# Reading a nanobody interface on a DUF4258 protein

The target, a DUF4258 domain-containing protein from Candidatus Methanoperedens nitroreducens: MDFDCSQHAEMKLKERKISKSEAEDIIKNPESVFLDIETGNLVAVGERKSRPGHRLIIVYSSGERIKLITVIDTSRMEIIKMREKRGRWVRIK

The starting binder, a nanobody: EVQLVESGGGVVQPGGSLRLSCVASRIAISERVLAWYRQTPGNQRDWLATITSDGSTYYADSVKGRFTVSRDNAKNTVYLQMNSLRPEDTALYYCRDLFGLYWGQGTLVTVSS

Folding the sequences together gives this model.
Amino acid sequence: MDFDCSQHAEMKLKERKISKSEAEDIIKNPESVFLDIETGNLVAVGERKSRPGHRLIIVYSSGERIKLITVIDTSRMEIIKMREKRGRWVRIK
Amino acid sequence: EVQLVESGGGVVQPGGSLRLSCVASRIAISERVLAWYRQTPGNQRDWLATITSDGSTYYADSVKGRFTVSRDNAKNTVYLQMNSLRPEDTALYYCRDLFGLYWGQGTLVTVSS
Repeated sequence: MDFDCSQHAEMKLKERKISKSEAEDIIKNPESVFLDIETGNLVAVGERKSRPGHRLIIVYSSGERIKLITVIDTSRMEIIKMREKRGRWVRIK
Repeated sequence: EVQLVESGGGVVQPGGSLRLSCVASRIAISERVLAWYRQTPGNQRDWLATITSDGSTYYADSVKGRFTVSRDNAKNTVYLQMNSLRPEDTALYYCRDLFGLYWGQGTLVTVSS
């Protein structure tokens, strides 16, 4: 899969020592996917296999190419629950 | 291969209406998440609307209240009803499976007096 990263996404990948292949794997085989109705961006969620108990939350856009916008590594699902409760993120897969 | 073919574009005056159609082949749209996008020259494709497999609909702020996405599973067709059209709605309009990689040729909508 060929994709771009924003400068912000590159920084987050480096900070959390997340490889682009880890992000790609989750986009290809997510546990769940949300639509951000303010931006039209997609949010893929999946287990981080290299760090048990953690999930990656990958915000990306789908146009001519996939573009990673940001990545969050978490052991708690608070941000998903809060965004979903406020109606901004809608589960679509 | 899976194809989604857009039609129904044309020339309308400001304030007018058009209904776009998107006919799918080789997939059942009832099991898919479908979305409409538009593109003006020199710009990226902008998301407009999504319809999920359970029939829920979501819209970009720029078209909310004016555009309606709907689906007829028996005809394997997704529609975009566009009302109160403005010159800034002039664009090439695309329908796609939100998780697919394919883009069709689109259907051109021109809003001009």

The site is largely hydrophobic. The binder's framework residue Trp47 rests on the target's Ile37 and Gly40. In CDR2, Thr50 meets target Leu35, while Tyr58 covers target Leu35, Ile37 and Val90. In CDR3, Phe99 lies against target Val33, Ile92 and Lys93, and framework Trp103 hydrogen-bonds to the backbone of target Gly63.

All structures and outcomes here are model predictions, and experiments might show otherwise. Numbering runs sequentially along each chain rather than by an antibody scheme.

Each variant alters the binder residues named in its heading. It is built on and compared with the reference, the best design so far, and its substitutions are kept only if it becomes the new reference.

## Leucine in place of Tyr58

In what direction, if any, would this substitution move binding?

Result: Sharply downward, the model predicts. Tyrosine spreads its ring over target Leu35, Ile37 and Val90, whereas the leucine variant has no reliable pose. Hydrophobicity alone seems insufficient here.

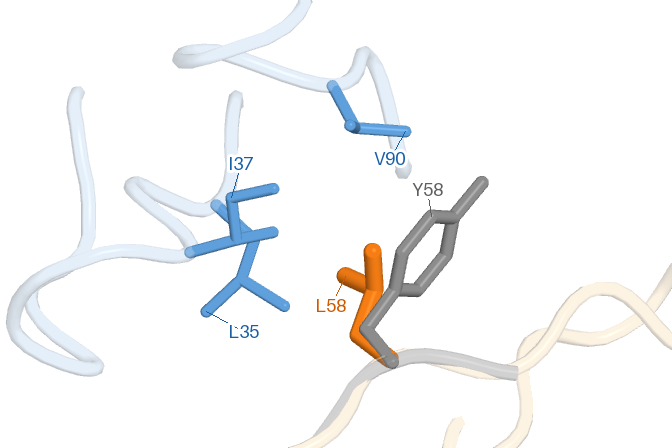
Leucine in place of Tyr58, laid onto the earlier pose beside target Leu35, Ile37 and Val90, with the old side chain gray, the new one orange and the target's residues blue. Each close-up shows one of several predicted models, with close polar atoms joined by dashes; a bond that most other predictions lack is treated as absent in the text.

## Leucine in place of Phe99

Does this change make a better binder?

Result: Yes, by prediction, and it becomes the reference. Both side chains meet target Val33, Ile92 and Lys93, so the contacts do not explain the gain. The smaller, branched leucine may simply fit more comfortably.

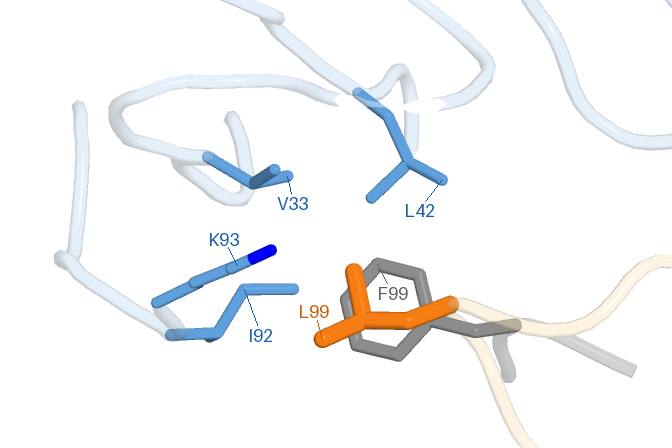
Leucine in place of Phe99, with target Val33, Leu42, Ile92 and Lys93.

## Lysine in place of Thr50, valine in place of Tyr58, isoleucine in place of Arg96 and Leu98

After these substitutions, how well does the nanobody bind?

Result: Probably far less well, and the model cannot place it with confidence. Isoleucine cannot make Arg96's hydrogen bonds to target Ser62, and lysine brings charge to a position beside target Leu35. Tyr58's ring is also gone, so blame cannot be assigned.

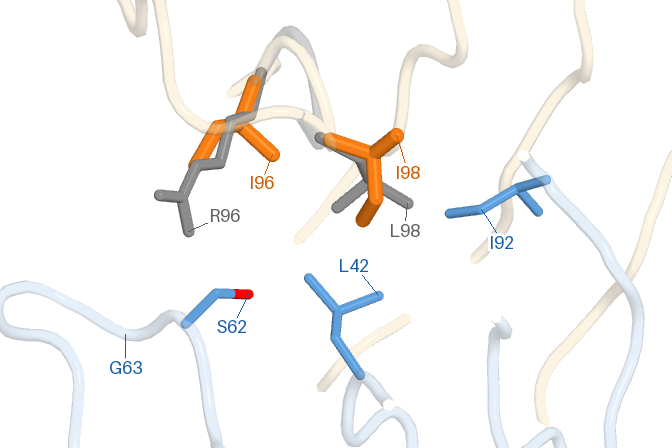
Isoleucine in place of Arg96 and Leu98, laid onto the earlier pose near target Leu42, Ser62 and Ile92.

## Isoleucine in place of Val33, methionine in place of Tyr58, phenylalanine in place of Leu99

Does this set bring about stronger binding than the reference's?

Result: No, predicted binding weakens greatly, with no dependable pose. The binder's Val33 and Leu99 both touch target Ile92 in the reference, so enlarging both could crowd it. Losing Tyr58 might also suffice.

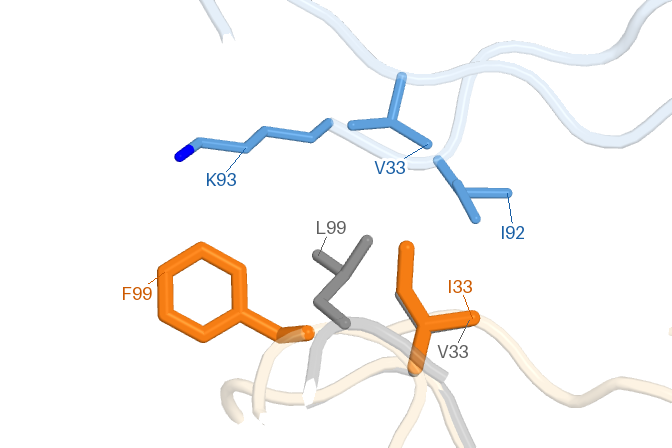
Phenylalanine in place of Leu99 and isoleucine in place of Val33, laid onto the earlier pose near target Val33, Ile92 and Lys93.

## Glutamine in place of Thr50 and Arg96, isoleucine in place of Tyr58

What would you expect from this variant against the target?

Result: Expect much weaker binding. Its placement is uncertain, leaving no new contacts to read. The substitutions disturb three supports at once: Thr50 on target Leu35, Tyr58 on target Ile37 and Val90, and Arg96 on target Ser62.

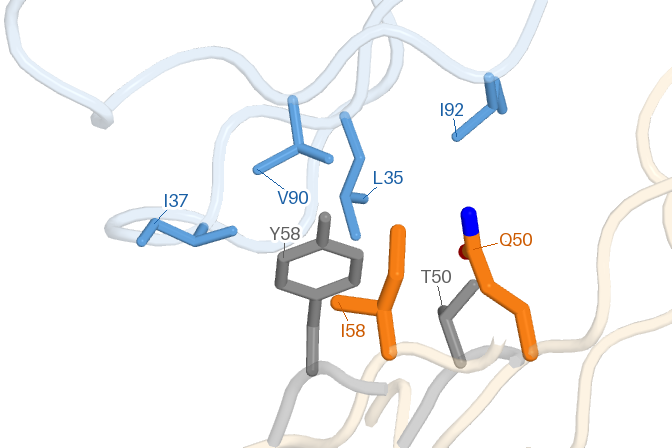
Isoleucine in place of Tyr58 and glutamine in place of Thr50, with target Leu35, Ile37, Val90 and Ile92.

## Isoleucine in place of Thr52, proline in place of Leu98, leucine in place of Gly100

Which way, if any, would these substitutions move binding?

Result: Upward in the model, and all three enter the reference. Pro98 sits against target Leu42, where Leu98 met target Ile92. Ile52 brushes target Val90, Arg91 and Ile92, while position 100 still makes no lasting contact. Arg96 loses its packing on target Ser62 but keeps a hydrogen bond. Adding proline and removing glycine may stiffen CDR3, though no substitution is isolated.

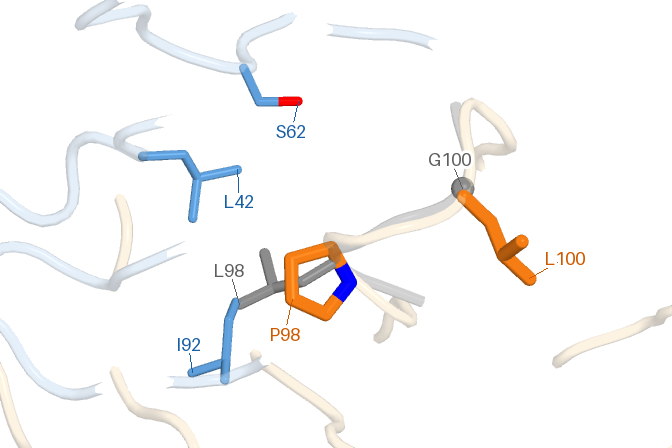
Proline in place of Leu98 and leucine in place of Gly100, with target Leu42, Ser62 and Ile92.

## Tryptophan in place of Arg96

Does this substitution improve the binder?

Result: No, it is predicted to be worse. Tryptophan presses against target Leu42 and Ser62, and the binder's Trp103 now touches that serine too, but arginine's hydrogen bond to it disappears. The added packing apparently cannot replace the polar contact.

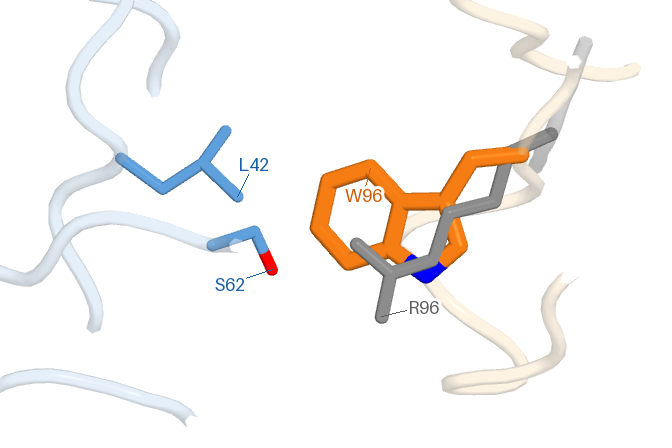
Tryptophan in place of Arg96, with target Leu42 and Ser62.

## Aspartate in place of Ile52, phenylalanine in place of Tyr58, tyrosine in place of Pro98

With these changes, how well does the nanobody bind?

Result: Probably much less well, and no trustworthy pose emerges. Aspartate puts charge near target Val90 and Ile92, a bulky ring replaces the proline on target Leu42, and position 58 loses its hydroxyl. Any of these could contribute.

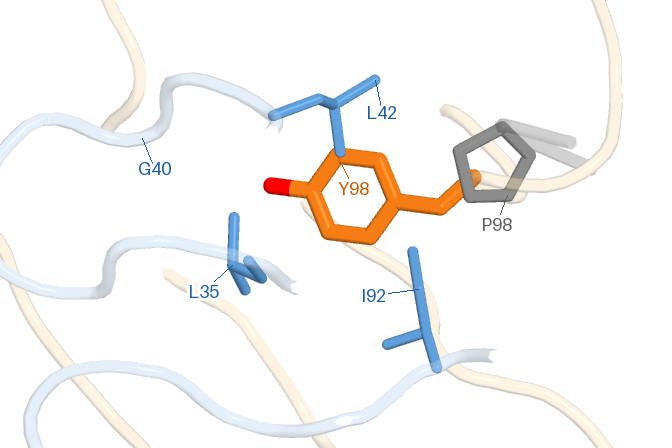
Tyrosine in place of Pro98, with target Leu35, Gly40, Leu42 and Ile92.

## Threonine in place of Ile52, tryptophan in place of Tyr58, serine in place of Leu99

Does this combination bind more strongly than the reference?

Result: No, computed binding falls steeply, and the pose is unresolved. Serine offers little to the greasy surface that Leu99 covers around target Val33 and Ile92, and tryptophan may not fit where tyrosine does.

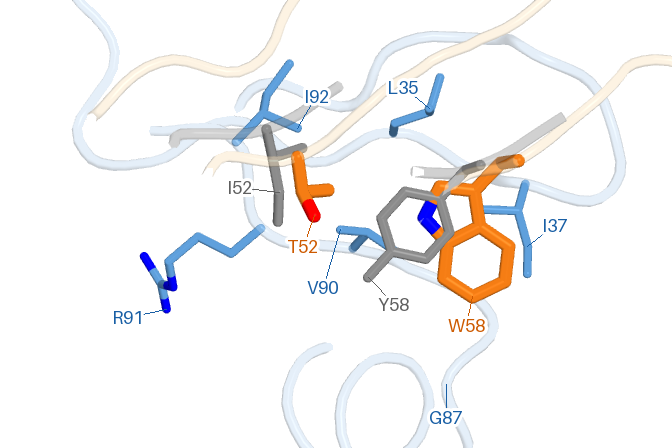
Tryptophan in place of Tyr58 and threonine in place of Ile52, with target Leu35, Ile37, Val90, Arg91 and Ile92.

## Lysine in place of Tyr58, isoleucine in place of Leu99 and Leu101

What should we expect when these are applied together?

Result: Expect far weaker binding, with no convincing pose. The isoleucines are modest changes of shape, one where Leu101 touches target Met1. Lysine, which brings charge to the spot facing target Ile37 and Val90, is the likelier suspect, though unproven.

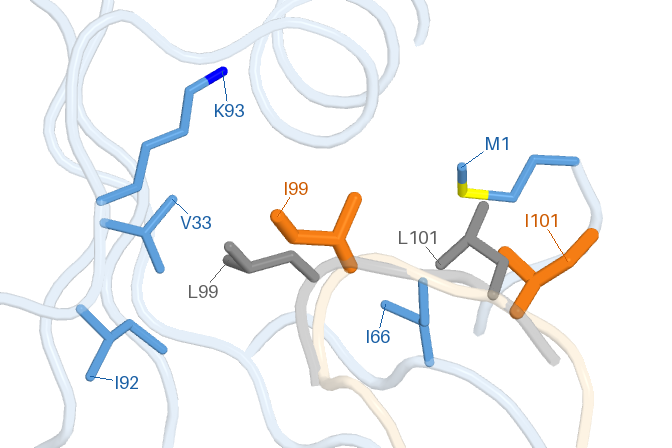
Isoleucine in place of Leu99 and Leu101, laid onto the earlier pose near target Met1, Val33, Ile66, Ile92 and Lys93.

## Valine in place of Tyr58, lysine in place of Arg96, phenylalanine in place of Leu99

In what direction, if any, does binding move?

Result: Downward, by prediction. Val58 keeps target Ile37 but misses Val90, and Lys96 only grazes target Ser62 instead of hydrogen-bonding. Phe99 retains leucine's partners. The binder's Ile52 settles on target Ile92, but its Thr50 leaves target Leu35, so the exchange looks unfavorable overall.

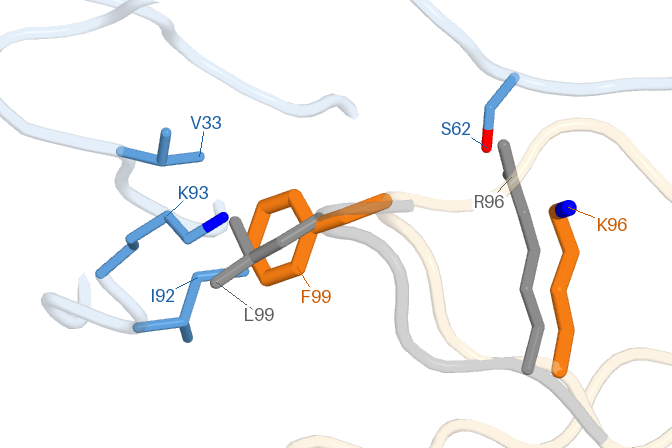
Phenylalanine in place of Leu99 and lysine in place of Arg96, with target Val33, Ser62, Ile92 and Lys93.

## Isoleucine in place of Thr50, alanine in place of Ile52, phenylalanine in place of Tyr58

Do these substitutions make a better binder?

Result: No, a much worse one in the model. Ile50 still meets target Leu35, but Ala52 has no stable contact and Phe58 keeps target Val90 without Ile37. The binder's Arg45 also leaves target Glu64. Keeping an aromatic ring at 58 does not preserve binding in this combination.

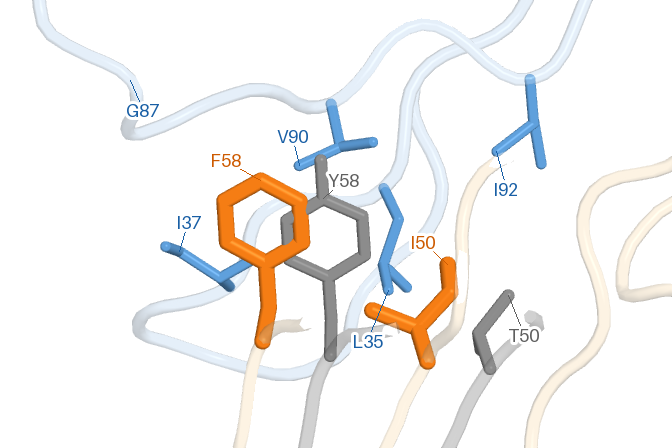
Phenylalanine in place of Tyr58 and isoleucine in place of Thr50, with target Leu35, Ile37, Val90 and Ile92.

## Threonine in place of Ala28, valine in place of Ile29, arginine in place of Ser30, phenylalanine in place of Leu101

After these substitutions, how well does the nanobody bind?

Result: Probably better than before, and all four join the reference. Leu101 reaches only target Met1, while Phe101 also lies against the target's Ile66 and its helical Ile27 and Lys28. The CDR1 positions make no steady contact before or after. The broader ring is a plausible cause, but indirect help from CDR1 cannot be excluded.

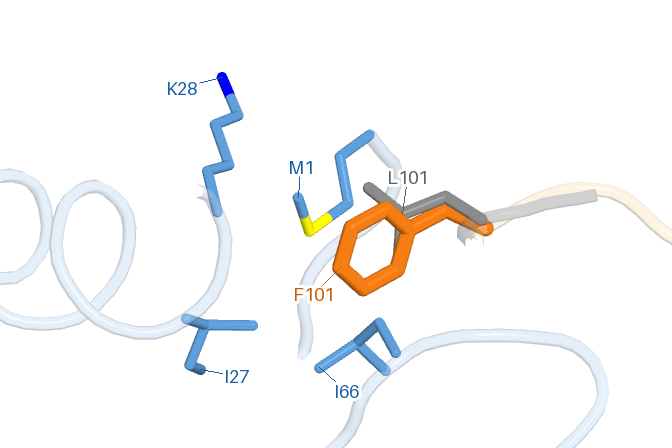
Phenylalanine in place of Leu101, with target Met1, Ile27, Lys28 and Ile66.

## Proline in place of Tyr58, leucine in place of Tyr59, isoleucine in place of Pro98, phenylalanine in place of Leu99

Does this set bring about stronger binding than the reference's?

Result: No, modelled binding weakens markedly. Pro58 misses target Val90, and Leu59 loses tyrosine's light touch on target Ile37. Ile98 and Ile52 gain target Ile92, and Phe99 keeps leucine's partners. However, the unchanged Phe101 leaves target Ile27 and Lys28, and Arg45 leaves target Glu64, suggesting that the binder sits differently.

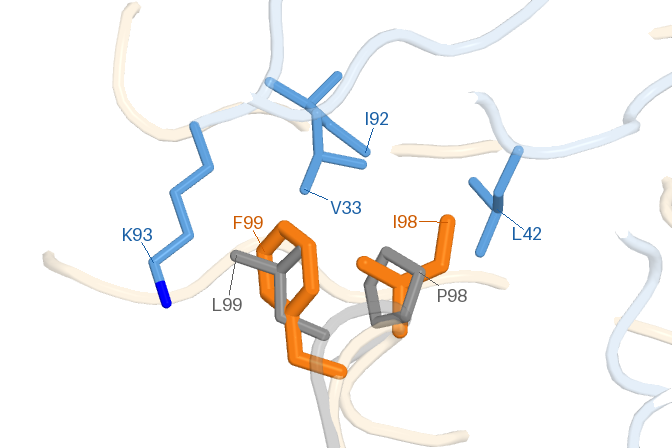
Phenylalanine in place of Leu99 and isoleucine in place of Pro98, with target Val33, Leu42, Ile92 and Lys93.

## Aspartate in place of Glu31, serine in place of Arg32, threonine in place of Ser53, lysine in place of Phe101

What would you expect of this variant?

Result: Expect weaker binding, likely. Positions 31, 32 and 53 hold no lasting contact either way. Lys101 gives up the ring's hold on target Met1, Ile27, Lys28 and Ile66, plausibly because a charged tip suits this mostly nonpolar patch poorly.

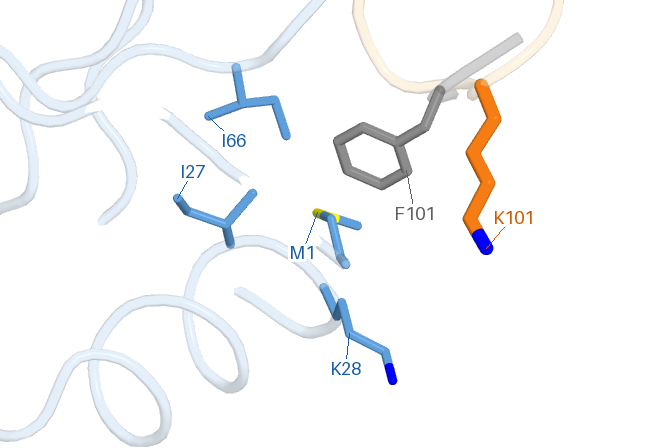
Lysine in place of Phe101, with target Met1, Ile27, Lys28 and Ile66.

## Histidine in place of Tyr58

Which way, if any, would histidine move binding?

Result: Downward, the model predicts. Histidine retains target Ile37 but loses Leu35 and Val90. Its smaller, more polar ring appears unable to span the patch.

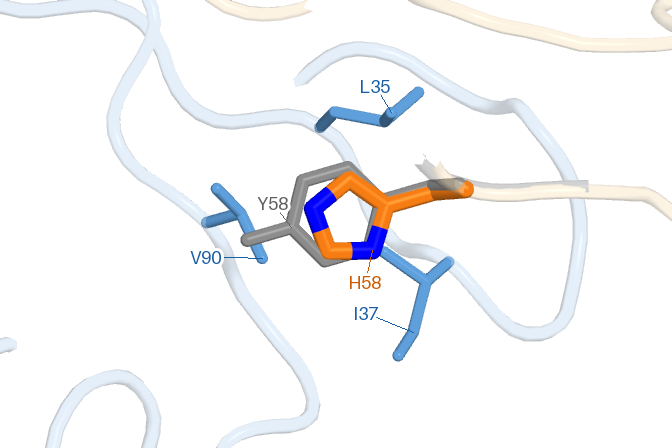
Histidine in place of Tyr58, with target Leu35, Ile37 and Val90.

## Leucine in place of Tyr58, on the current reference

Does leucine make a better binder in this background?

Result: No, it is predicted to be far worse. This time there is a pose to read: leucine touches target Ile37 and Val90 but not Leu35, and the binder's Arg45 parts from target Glu64. Tyrosine may help seat the whole nanobody, although the contacts do not explain why leucine costs more than histidine.

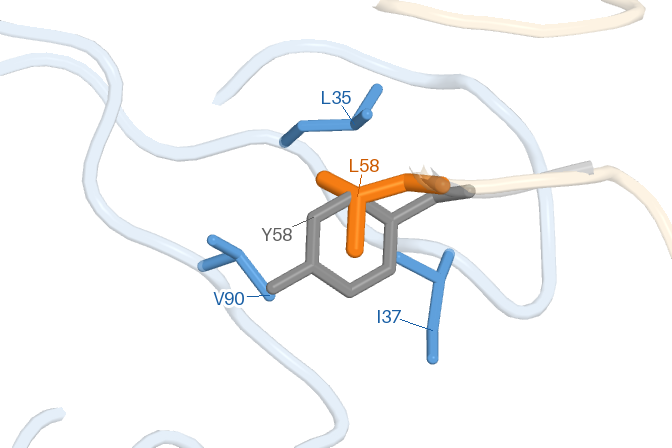
Leucine in place of Tyr58, with target Leu35, Ile37 and Val90.

## Valine in place of Thr50, methionine in place of Pro98, tyrosine in place of Leu99

With these in place, how well does the nanobody bind?

Result: Probably far less well. Val50 keeps target Leu35, and Met98 adds target Ile92 to Leu42. But Tyr99 holds only target Ile92, losing Val33 and Lys93, and Phe101 slips off target Lys28. Bulkier neighbors at 98 and 99 may displace the loop.

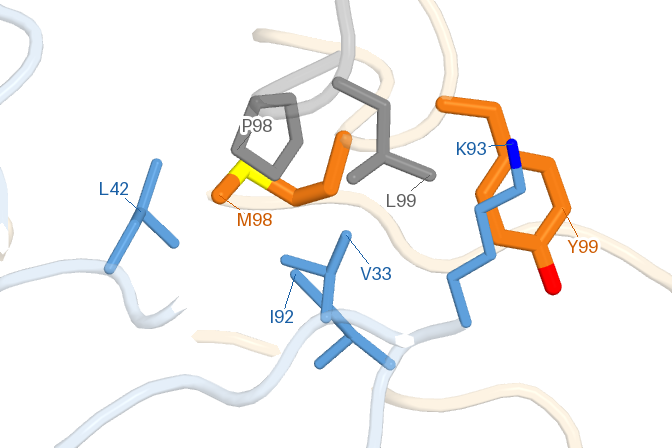
Tyrosine in place of Leu99 and methionine in place of Pro98, with target Val33, Leu42, Ile92 and Lys93.

## Threonine in place of Val33, arginine in place of Tyr59, methionine in place of Phe101

Does this variant bind more strongly than the reference?

Result: No, predicted binding drops sharply. The binder's Thr33 trades packing on target Ile92 for a faint touch on target Gly40, and neither Arg59 nor Met101 makes steady contact. Methionine is hydrophobic yet misses the patch Phe101 covers, hinting that shape matters, though the losses cannot be separated.

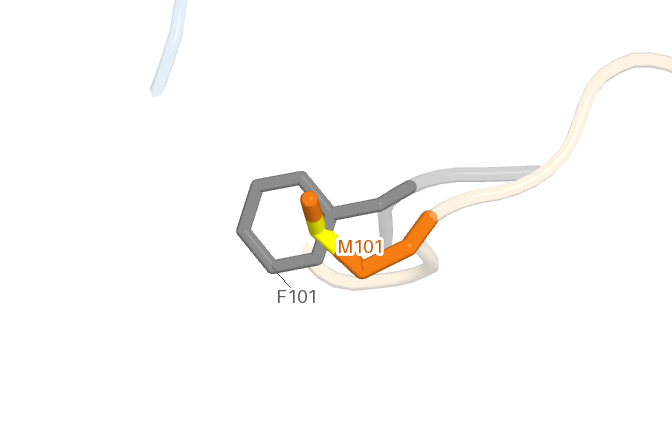
Methionine in place of Phe101, with the old binder laid onto the new pose and no target residue close enough to draw.

## The resulting design

The best design overall carries Thr28, Val29, Arg30, Ile52, Pro98, Leu99, Leu100 and Phe101. It is predicted to bind far better than the start, with a confidently modelled interface.

Its sequence: EVQLVESGGGVVQPGGSLRLSCVASRITVRERVLAWYRQTPGNQRDWLATIISDGSTYYADSVKGRFTVSRDNAKNTVYLQMNSLRPEDTALYYCRDPLLFYWGQGTLVTVSS

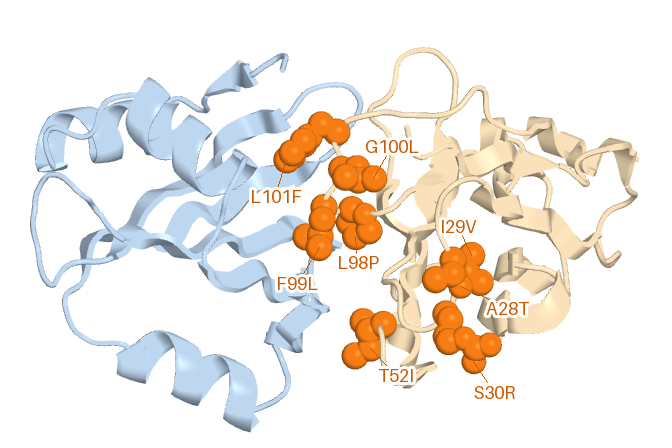
The whole final complex, with the target pale blue, the binder pale orange and the side chains that differ from the start as orange spheres.

## What does this target want from a binder?

The predictions favor well-fitted hydrophobic coverage with a few polar anchors. They favor tyrosine at binder position 58, across target Leu35, Ile37 and Val90: every variant replacing it fares worse, including those that change nothing else. The binder's Trp47 and Thr50 flank it, while its Val33 and Ile52 meet target Ile92 and Val90, respectively.

In CDR3, they favor leucine over phenylalanine at 99, against target Val33, Ile92 and Lys93, and arginine at 96, hydrogen-bonding to target Ser62. Compact Pro98 on target Leu42 and aromatic Phe101 on target Met1, Ile27, Lys28 and Ile66 also look favorable, though each arrives alongside other substitutions. Framework Trp103 and Arg45 hold the target's loop at Gly63 and Glu64.

The predictions argue against replacing Tyr58 or trading Arg96's hydrogen bond for bulk and, less directly, against enlarging 98 and 99 or putting charge on the nonpolar patches.